# Nanobody variants against a Vibrio SnoaL-like domain protein

The surface this nanobody covers on its target, a SnoaL-like domain protein from Vibrio, is built from helices and strands, with a group of hydrophobic side chains bordered by charged ones. All structures and binding changes here are computed predictions, not observations.

Target sequence: MDNQTIALNALQVLLTNPEFDVAEIEQYFAPSYRQTVNGLELGYDEFVAHVAKLKEDTKNRRVAILACAAEGEHVFTHHQVSADKADGDSVKFEILAHFTLFEGKIVRCQELTRMIQGQAQDEDLGSRH

Starting nanobody: EVQLVESGGGLVQPGRSLTLSCAASGFLSSTDVMGWYRQAPGKQRELVAAIGRSSTYYADSVKGRFTISRDNAKNSIYLQMNSLRPEDTALYYCARFLLGLFALLVDVWGQGTQVTVSS

Residues are numbered sequentially along each chain, not by an antibody scheme. Each step makes one change to the template, the best design up to that point.

## 1. L28I

Binder L28, in CDR1, has no lasting contact with the target. Relative to the template, L28I leaves the predicted association about the same.

I28 makes no lasting contact either, which probably explains the tolerance. Elsewhere, binder L104 picks up target N38, and binder D32 loses its salt bridge to target K53. The starting design remains the template.

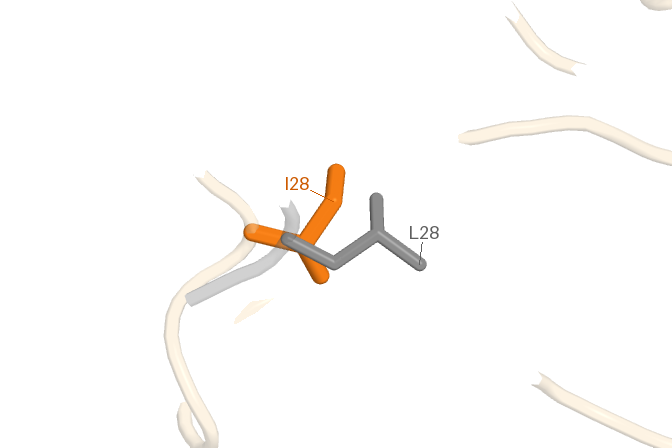
L28I, with the old side chain gray and the new one orange; target residues, blue when shown, are too distant to appear. Here and below, any dashes link polar atoms that lie close in one sampled model; the text follows the consensus of the predictions, so the two can differ.

## 2. L99K

Binder L99, in CDR3, rests against target L40, L42 and H50, with a backbone hydrogen bond to H50. With L99K, this binder is predicted to bind more weakly than the template.

No reliable bound structure emerges, so the lysine's contacts are unknown. Placing a charge against two leucines would plausibly strip it of water without offering a partner.

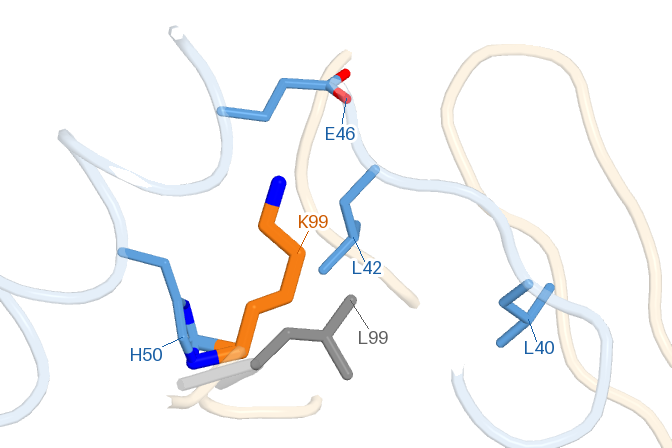
L99K beside target L40, L42, E46 and H50.

## 3. Y57G

Binder Y57, in CDR2, lies against target G39 and L40, where a loop meets a strand. What Y57G produces is weaker predicted binding.

The variant cannot be placed on the target with confidence. Glycine removes the ring that covers this patch and makes the backbone more flexible, and either effect could account for the loss.

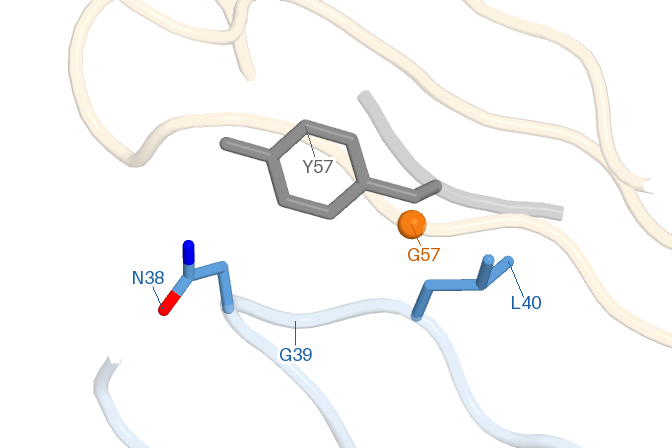
Y57G with target N38, G39 and L40.

## 4. L99P

This change puts proline in place of binder L99, which touches target L40, L42 and H50. Bearing L99P, the binder is expected to hold the target less strongly.

The modelled complex is too uncertain to read. Proline has a shorter reach, lacks an amide hydrogen and restricts the backbone, so it may upset both the packing and the geometry of the hydrogen bond to target H50.

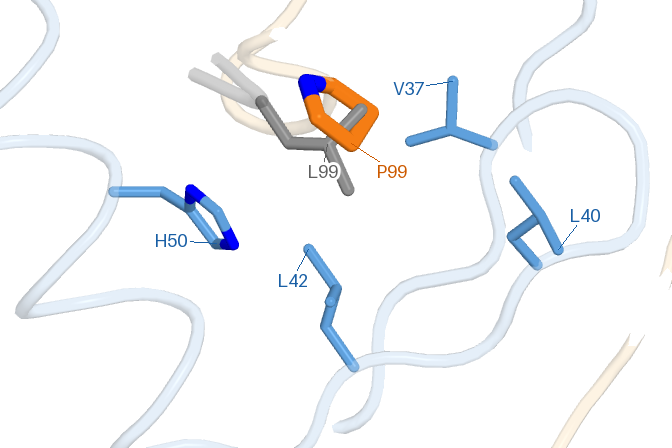
L99P among target V37, L40, L42 and H50.

## 5. F102E

Binder F102, in CDR3, contacts target L11 on a helix and target F99, C109 and E111 on the strands. Relative to the template, F102E weakens the computed association.

There is no dependable structure for this variant. A carboxylate is likely a poor fit for these largely nonpolar surroundings, and target E111 could repel it.

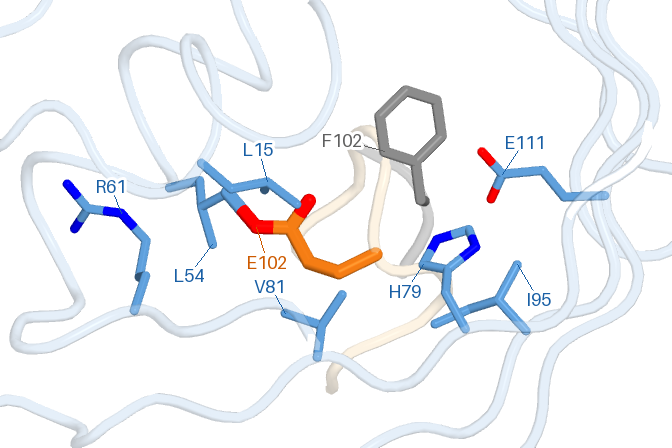
F102E with target residues including L15, L54, R61, H79 and E111.

## 6. F97N

Binder F97, in CDR3, only grazes target H50. With F97N, this binder is predicted to bind about as strongly as the template.

N97 grazes the same residue, while binder S55 stops packing against target E41. The aromatic ring apparently adds little, since a small polar side chain serves about equally well. The change is not kept.

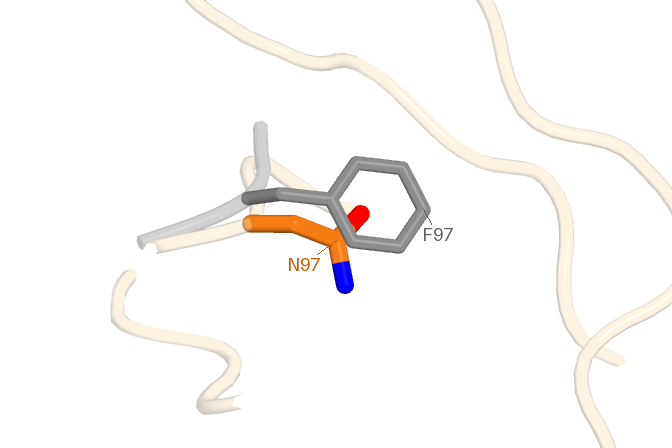
F97N, with no target residue near enough to draw.

## 7. L99F

Here an aromatic ring replaces binder L99, the leucine lying on target L40, L42 and H50. What L99F produces in the model is essentially unaltered binding.

The new phenylalanine keeps those contacts and the backbone hydrogen bond to target H50, although binder S55 loses its packing against target E41. Set beside lysine and proline, this suggests that the site needs hydrophobic bulk on an ordinary backbone, with some latitude in shape. The template retains leucine.

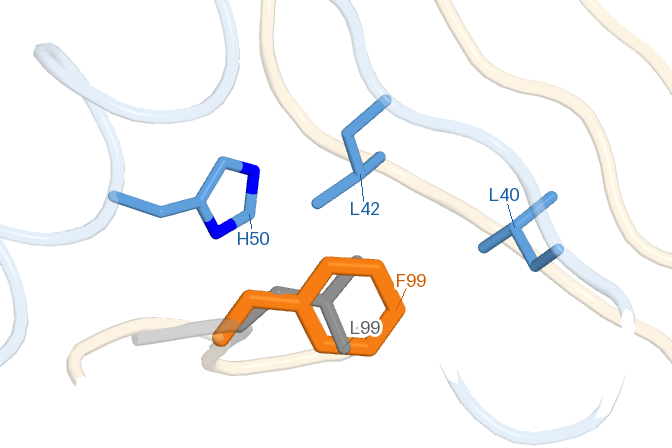
L99F against target L40, L42 and H50.

## 8. F97P

Proline replaces binder F97, whose contact with target H50 is marginal. Bearing F97P, the binder is predicted to bind less strongly.

No trustworthy bound arrangement is found. Because asparagine is tolerated here, loss of the aromatic ring is an unlikely cause. More probably, proline distorts the backbone at the base of CDR3, displacing the residues further along that reach the target.

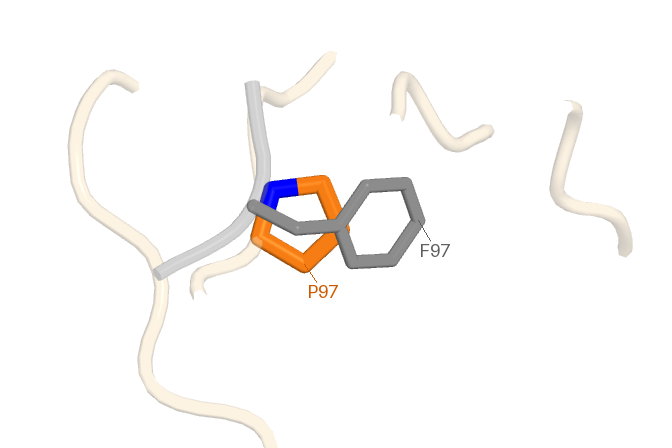
F97P, with no target residue within drawing range.

## 9. S55K

Binder S55, in CDR2, sits against target E41 and hydrogen bonds to its backbone. Relative to the template, S55K weakens the predicted association.

The binder's placement becomes uncertain. Lysine might seem a natural partner for glutamate, but the serine's bond is to the main chain of a strand. A long side chain probably cannot reproduce that close approach.

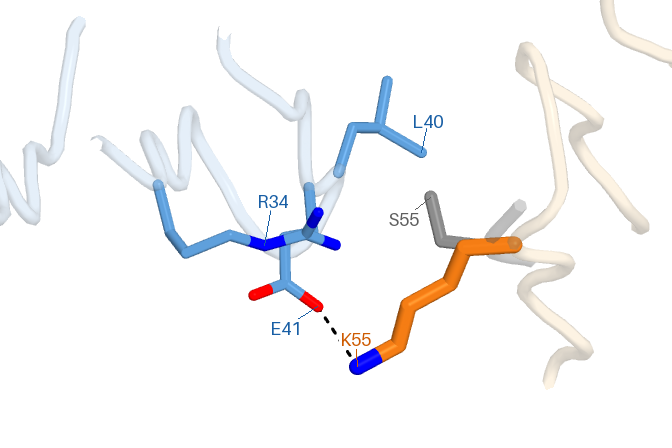
S55K near target R34, L40 and E41.

## 10. A103G

Binder A103, in CDR3, touches target F93. With A103G, this binder is predicted to bind far more strongly than the template.

G103 makes a backbone hydrogen bond to target E111, and its neighbours shift. Binder L101 trades target L14 and L15 for F29, and binder F102 gains target L54. Further away, binder S55 loses its packing against target E41. Glycine's small size and conformational freedom likely let the loop settle against the strands in a way that alanine hinders. A103G is carried into the template.

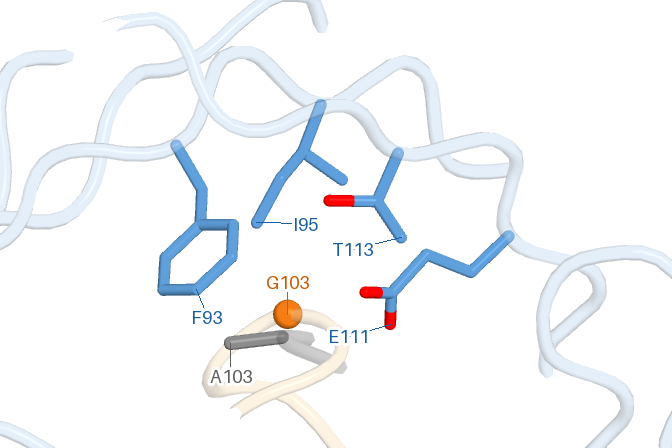
A103G with target F93, I95, E111 and T113.

## 11. F102Q

In the new template, binder F102 lies against target L15 and L54, both on helices. What F102Q produces is weaker computed binding.

Q102 touches target L11, L15, H79 and V81 and hydrogen bonds to H79. Other CDR3 contacts rearrange: binder V106, for example, gains a backbone hydrogen bond to target Q119, while binder L99 loses target V37. The added hydrogen bonds apparently do not repay the loss of a large nonpolar ring, a reading that also fits F102E.

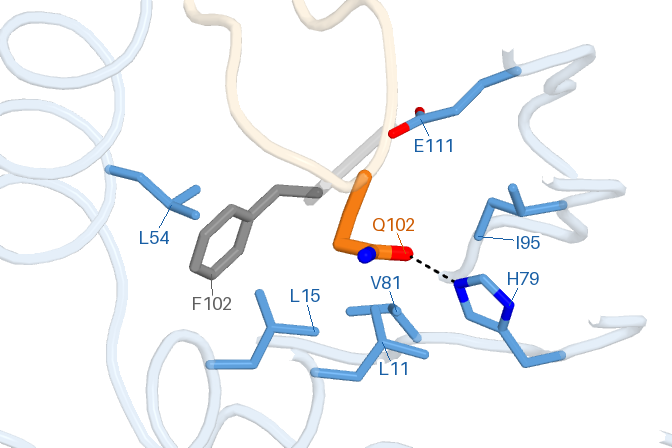
F102Q among target residues including L11, L15, L54, H79 and V81.

## 12. T31I

Binder T31, in CDR1, meets a target helix at E46 and A49 and makes a backbone hydrogen bond to H50. Bearing T31I, the binder has about the same predicted affinity.

I31 keeps target E46 and the hydrogen bond, but not A49. Binder S55 and L105 gain packing against target E41 and L54 respectively, and binder F97 loses target L40. The main interaction here may be the backbone bond, which either side chain allows. Threonine stays in the template.

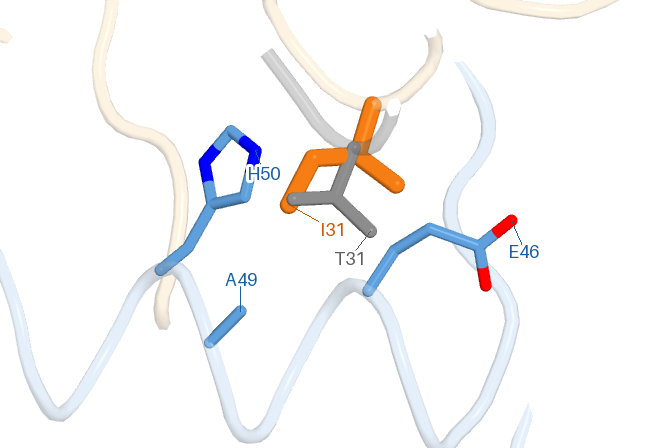
T31I beside target E46, A49 and H50.

## 13. L104K

Binder L104, in CDR3, lightly brushes target N38, F93 and T113. Relative to the template, L104K does not appreciably alter the modelled association.

K104 packs against target L40 and D124. Lysine may be tolerated because its aliphatic stem can lie along the leucine while its charged tip stays in polar surroundings. The change is not carried forward.

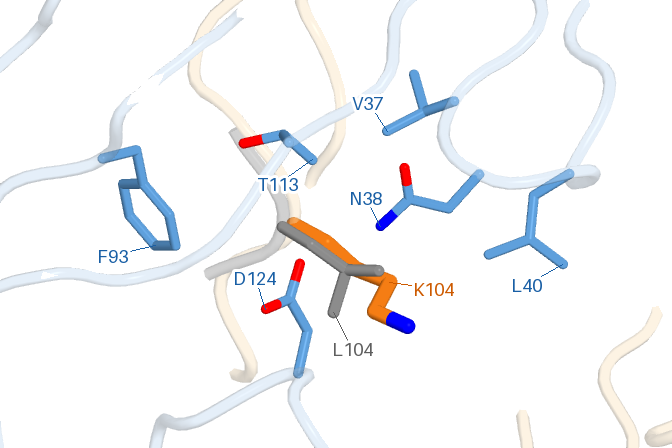
L104K with target V37, N38, L40, F93, T113 and D124.

## 14. D32S

Binder D32, in CDR1, makes only faint contact with target H50 in the current template. With D32S, this binder is predicted to bind far more weakly.

S32 has no persistent target contact. Binder T31 loses its backbone hydrogen bond to target H50, binder V33 loses its packing against the same histidine, and binder F97 leaves target L40. The aspartate may therefore hold CDR1 in position for its neighbours. Its charge could matter too, since it pairs with target K53 in the starting design.

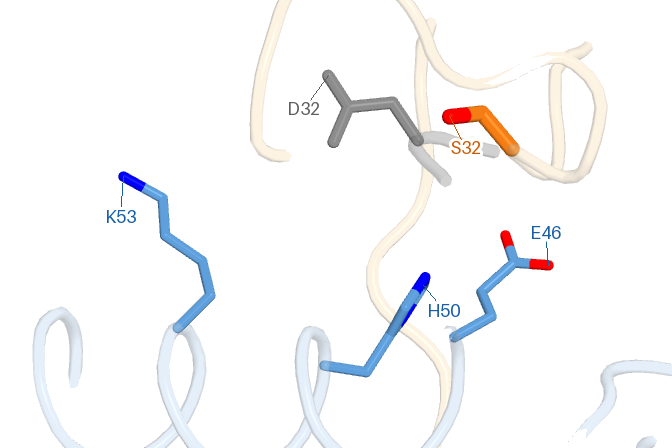
D32S near target E46, H50 and K53.

## 15. L104M

Methionine replaces binder L104, which is in loose contact with target N38, F93 and T113. What L104M produces is tighter predicted binding.

M104 packs against target V37 and N38, and binder S55 regains its packing against target E41. An unbranched, flexible, nonpolar side chain seems to reach a patch that leucine only skims. Lysine also has the length, but settles on different residues. L104M joins A103G in the template.

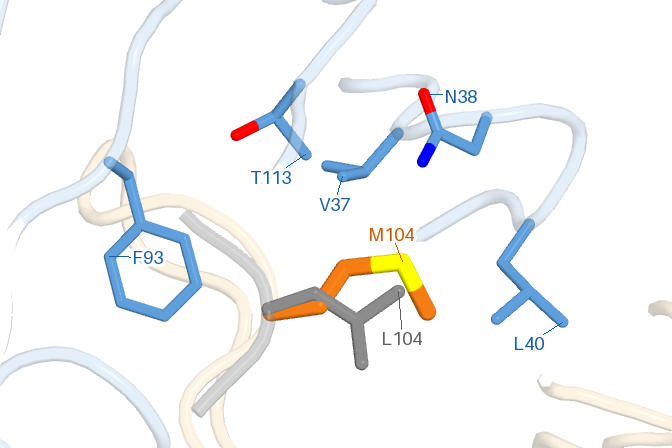
L104M among target V37, N38, L40, F93 and T113.

## 16. M104S

Binder M104 now rests on target V37 and N38. Bearing M104S, the binder is expected to bind the target less strongly.

S104 loses that packing and only just reaches target F93 and T113. Serine is probably too short and polar to fill the space, which supports the idea that reach matters at this position. Methionine is retained.

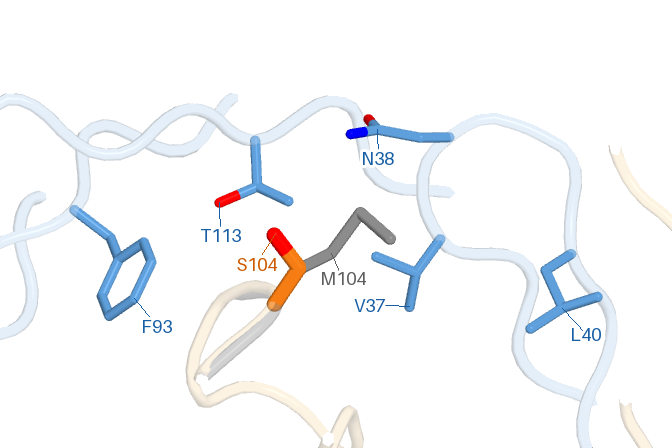
M104S with target V37, N38, L40, F93 and T113.

## 17. L101I

Binder L101, in CDR3, is surrounded by target L11, F29, Q35, F47, F99 and C109. Relative to the template, L101I weakens the predicted association.

I101 keeps target L11 and F47 and adds L14, all on helices, but loses F29 and the strand residues. The two side chains are equal in size, so shape is the likely cause: branching next to the backbone seems to keep isoleucine from spanning the pocket.

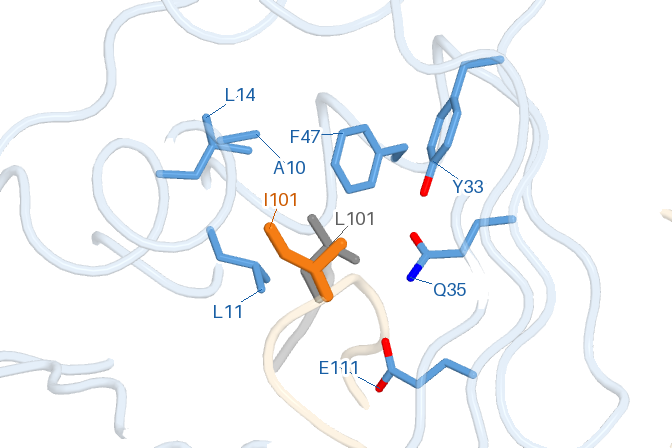
L101I among target residues including L11, L14, Q35 and F47.

## 18. F97I

In the current template, binder F97 lies against target L40. With F97I, this binder is predicted to bind more strongly than the template.

I97 merely grazes target H50, so direct contacts do not explain the gain. A beta-branched residue might steady the base of CDR3, which would be compatible with asparagine being neutral and proline harmful in the starting design. The change is kept.

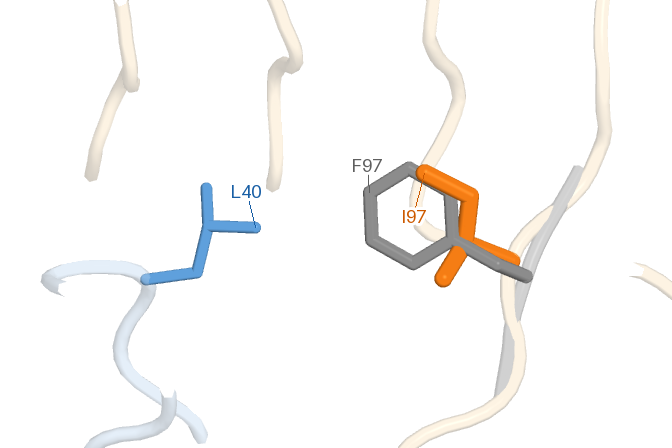
F97I beside target L40.

## The resulting design and the target's preferences

The best design overall is F97I/A103G/L104M. It is predicted to bind far more strongly than the starting nanobody, and its interface is modelled with confidence.

Final sequence: EVQLVESGGGLVQPGRSLTLSCAASGFLSSTDVMGWYRQAPGKQRELVAAIGRSSTYYADSVKGRFTISRDNAKNSIYLQMNSLRPEDTALYYCARILLGLFGMLVDVWGQGTQVTVSS

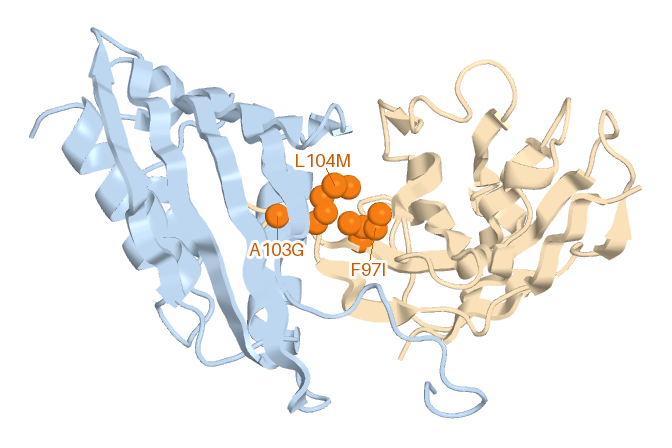
The final complex, with the target pale blue, the binder pale orange and the changes F97I/A103G/L104M as orange spheres.

The predictions favor a hydrophobic CDR3 as the core of the interface. Binder position 99 suits leucine or phenylalanine, lying on target L42 and H50. Binder L101 fills the pocket lined by target L11, F29, F47 and F99, and binder F102 spreads across target L15, L54, V81 and F93. Glycine is favored at 103, methionine at 104 for its reach to target V37 and N38, and isoleucine at 97, perhaps for loop shape. Binder L98 and L105 add packing, though neither is varied here.

Around that core, the predictions favor keeping binder D32, which forms a salt bridge with target K53 in the final model, the small hydrogen-bonding S55 at target E41, and the aromatic Y57 over target L40. Binder position 31 accepts threonine or isoleucine, both preserving the backbone bond to target H50. Binder R53, also not varied, pairs with target D45 and E46.

In the binder, the predictions disfavor proline at 97 or 99, lysine at 55 or 99, glutamate or glutamine at 102, isoleucine at 101, and cutting back the side chains at 32, 57 or 104.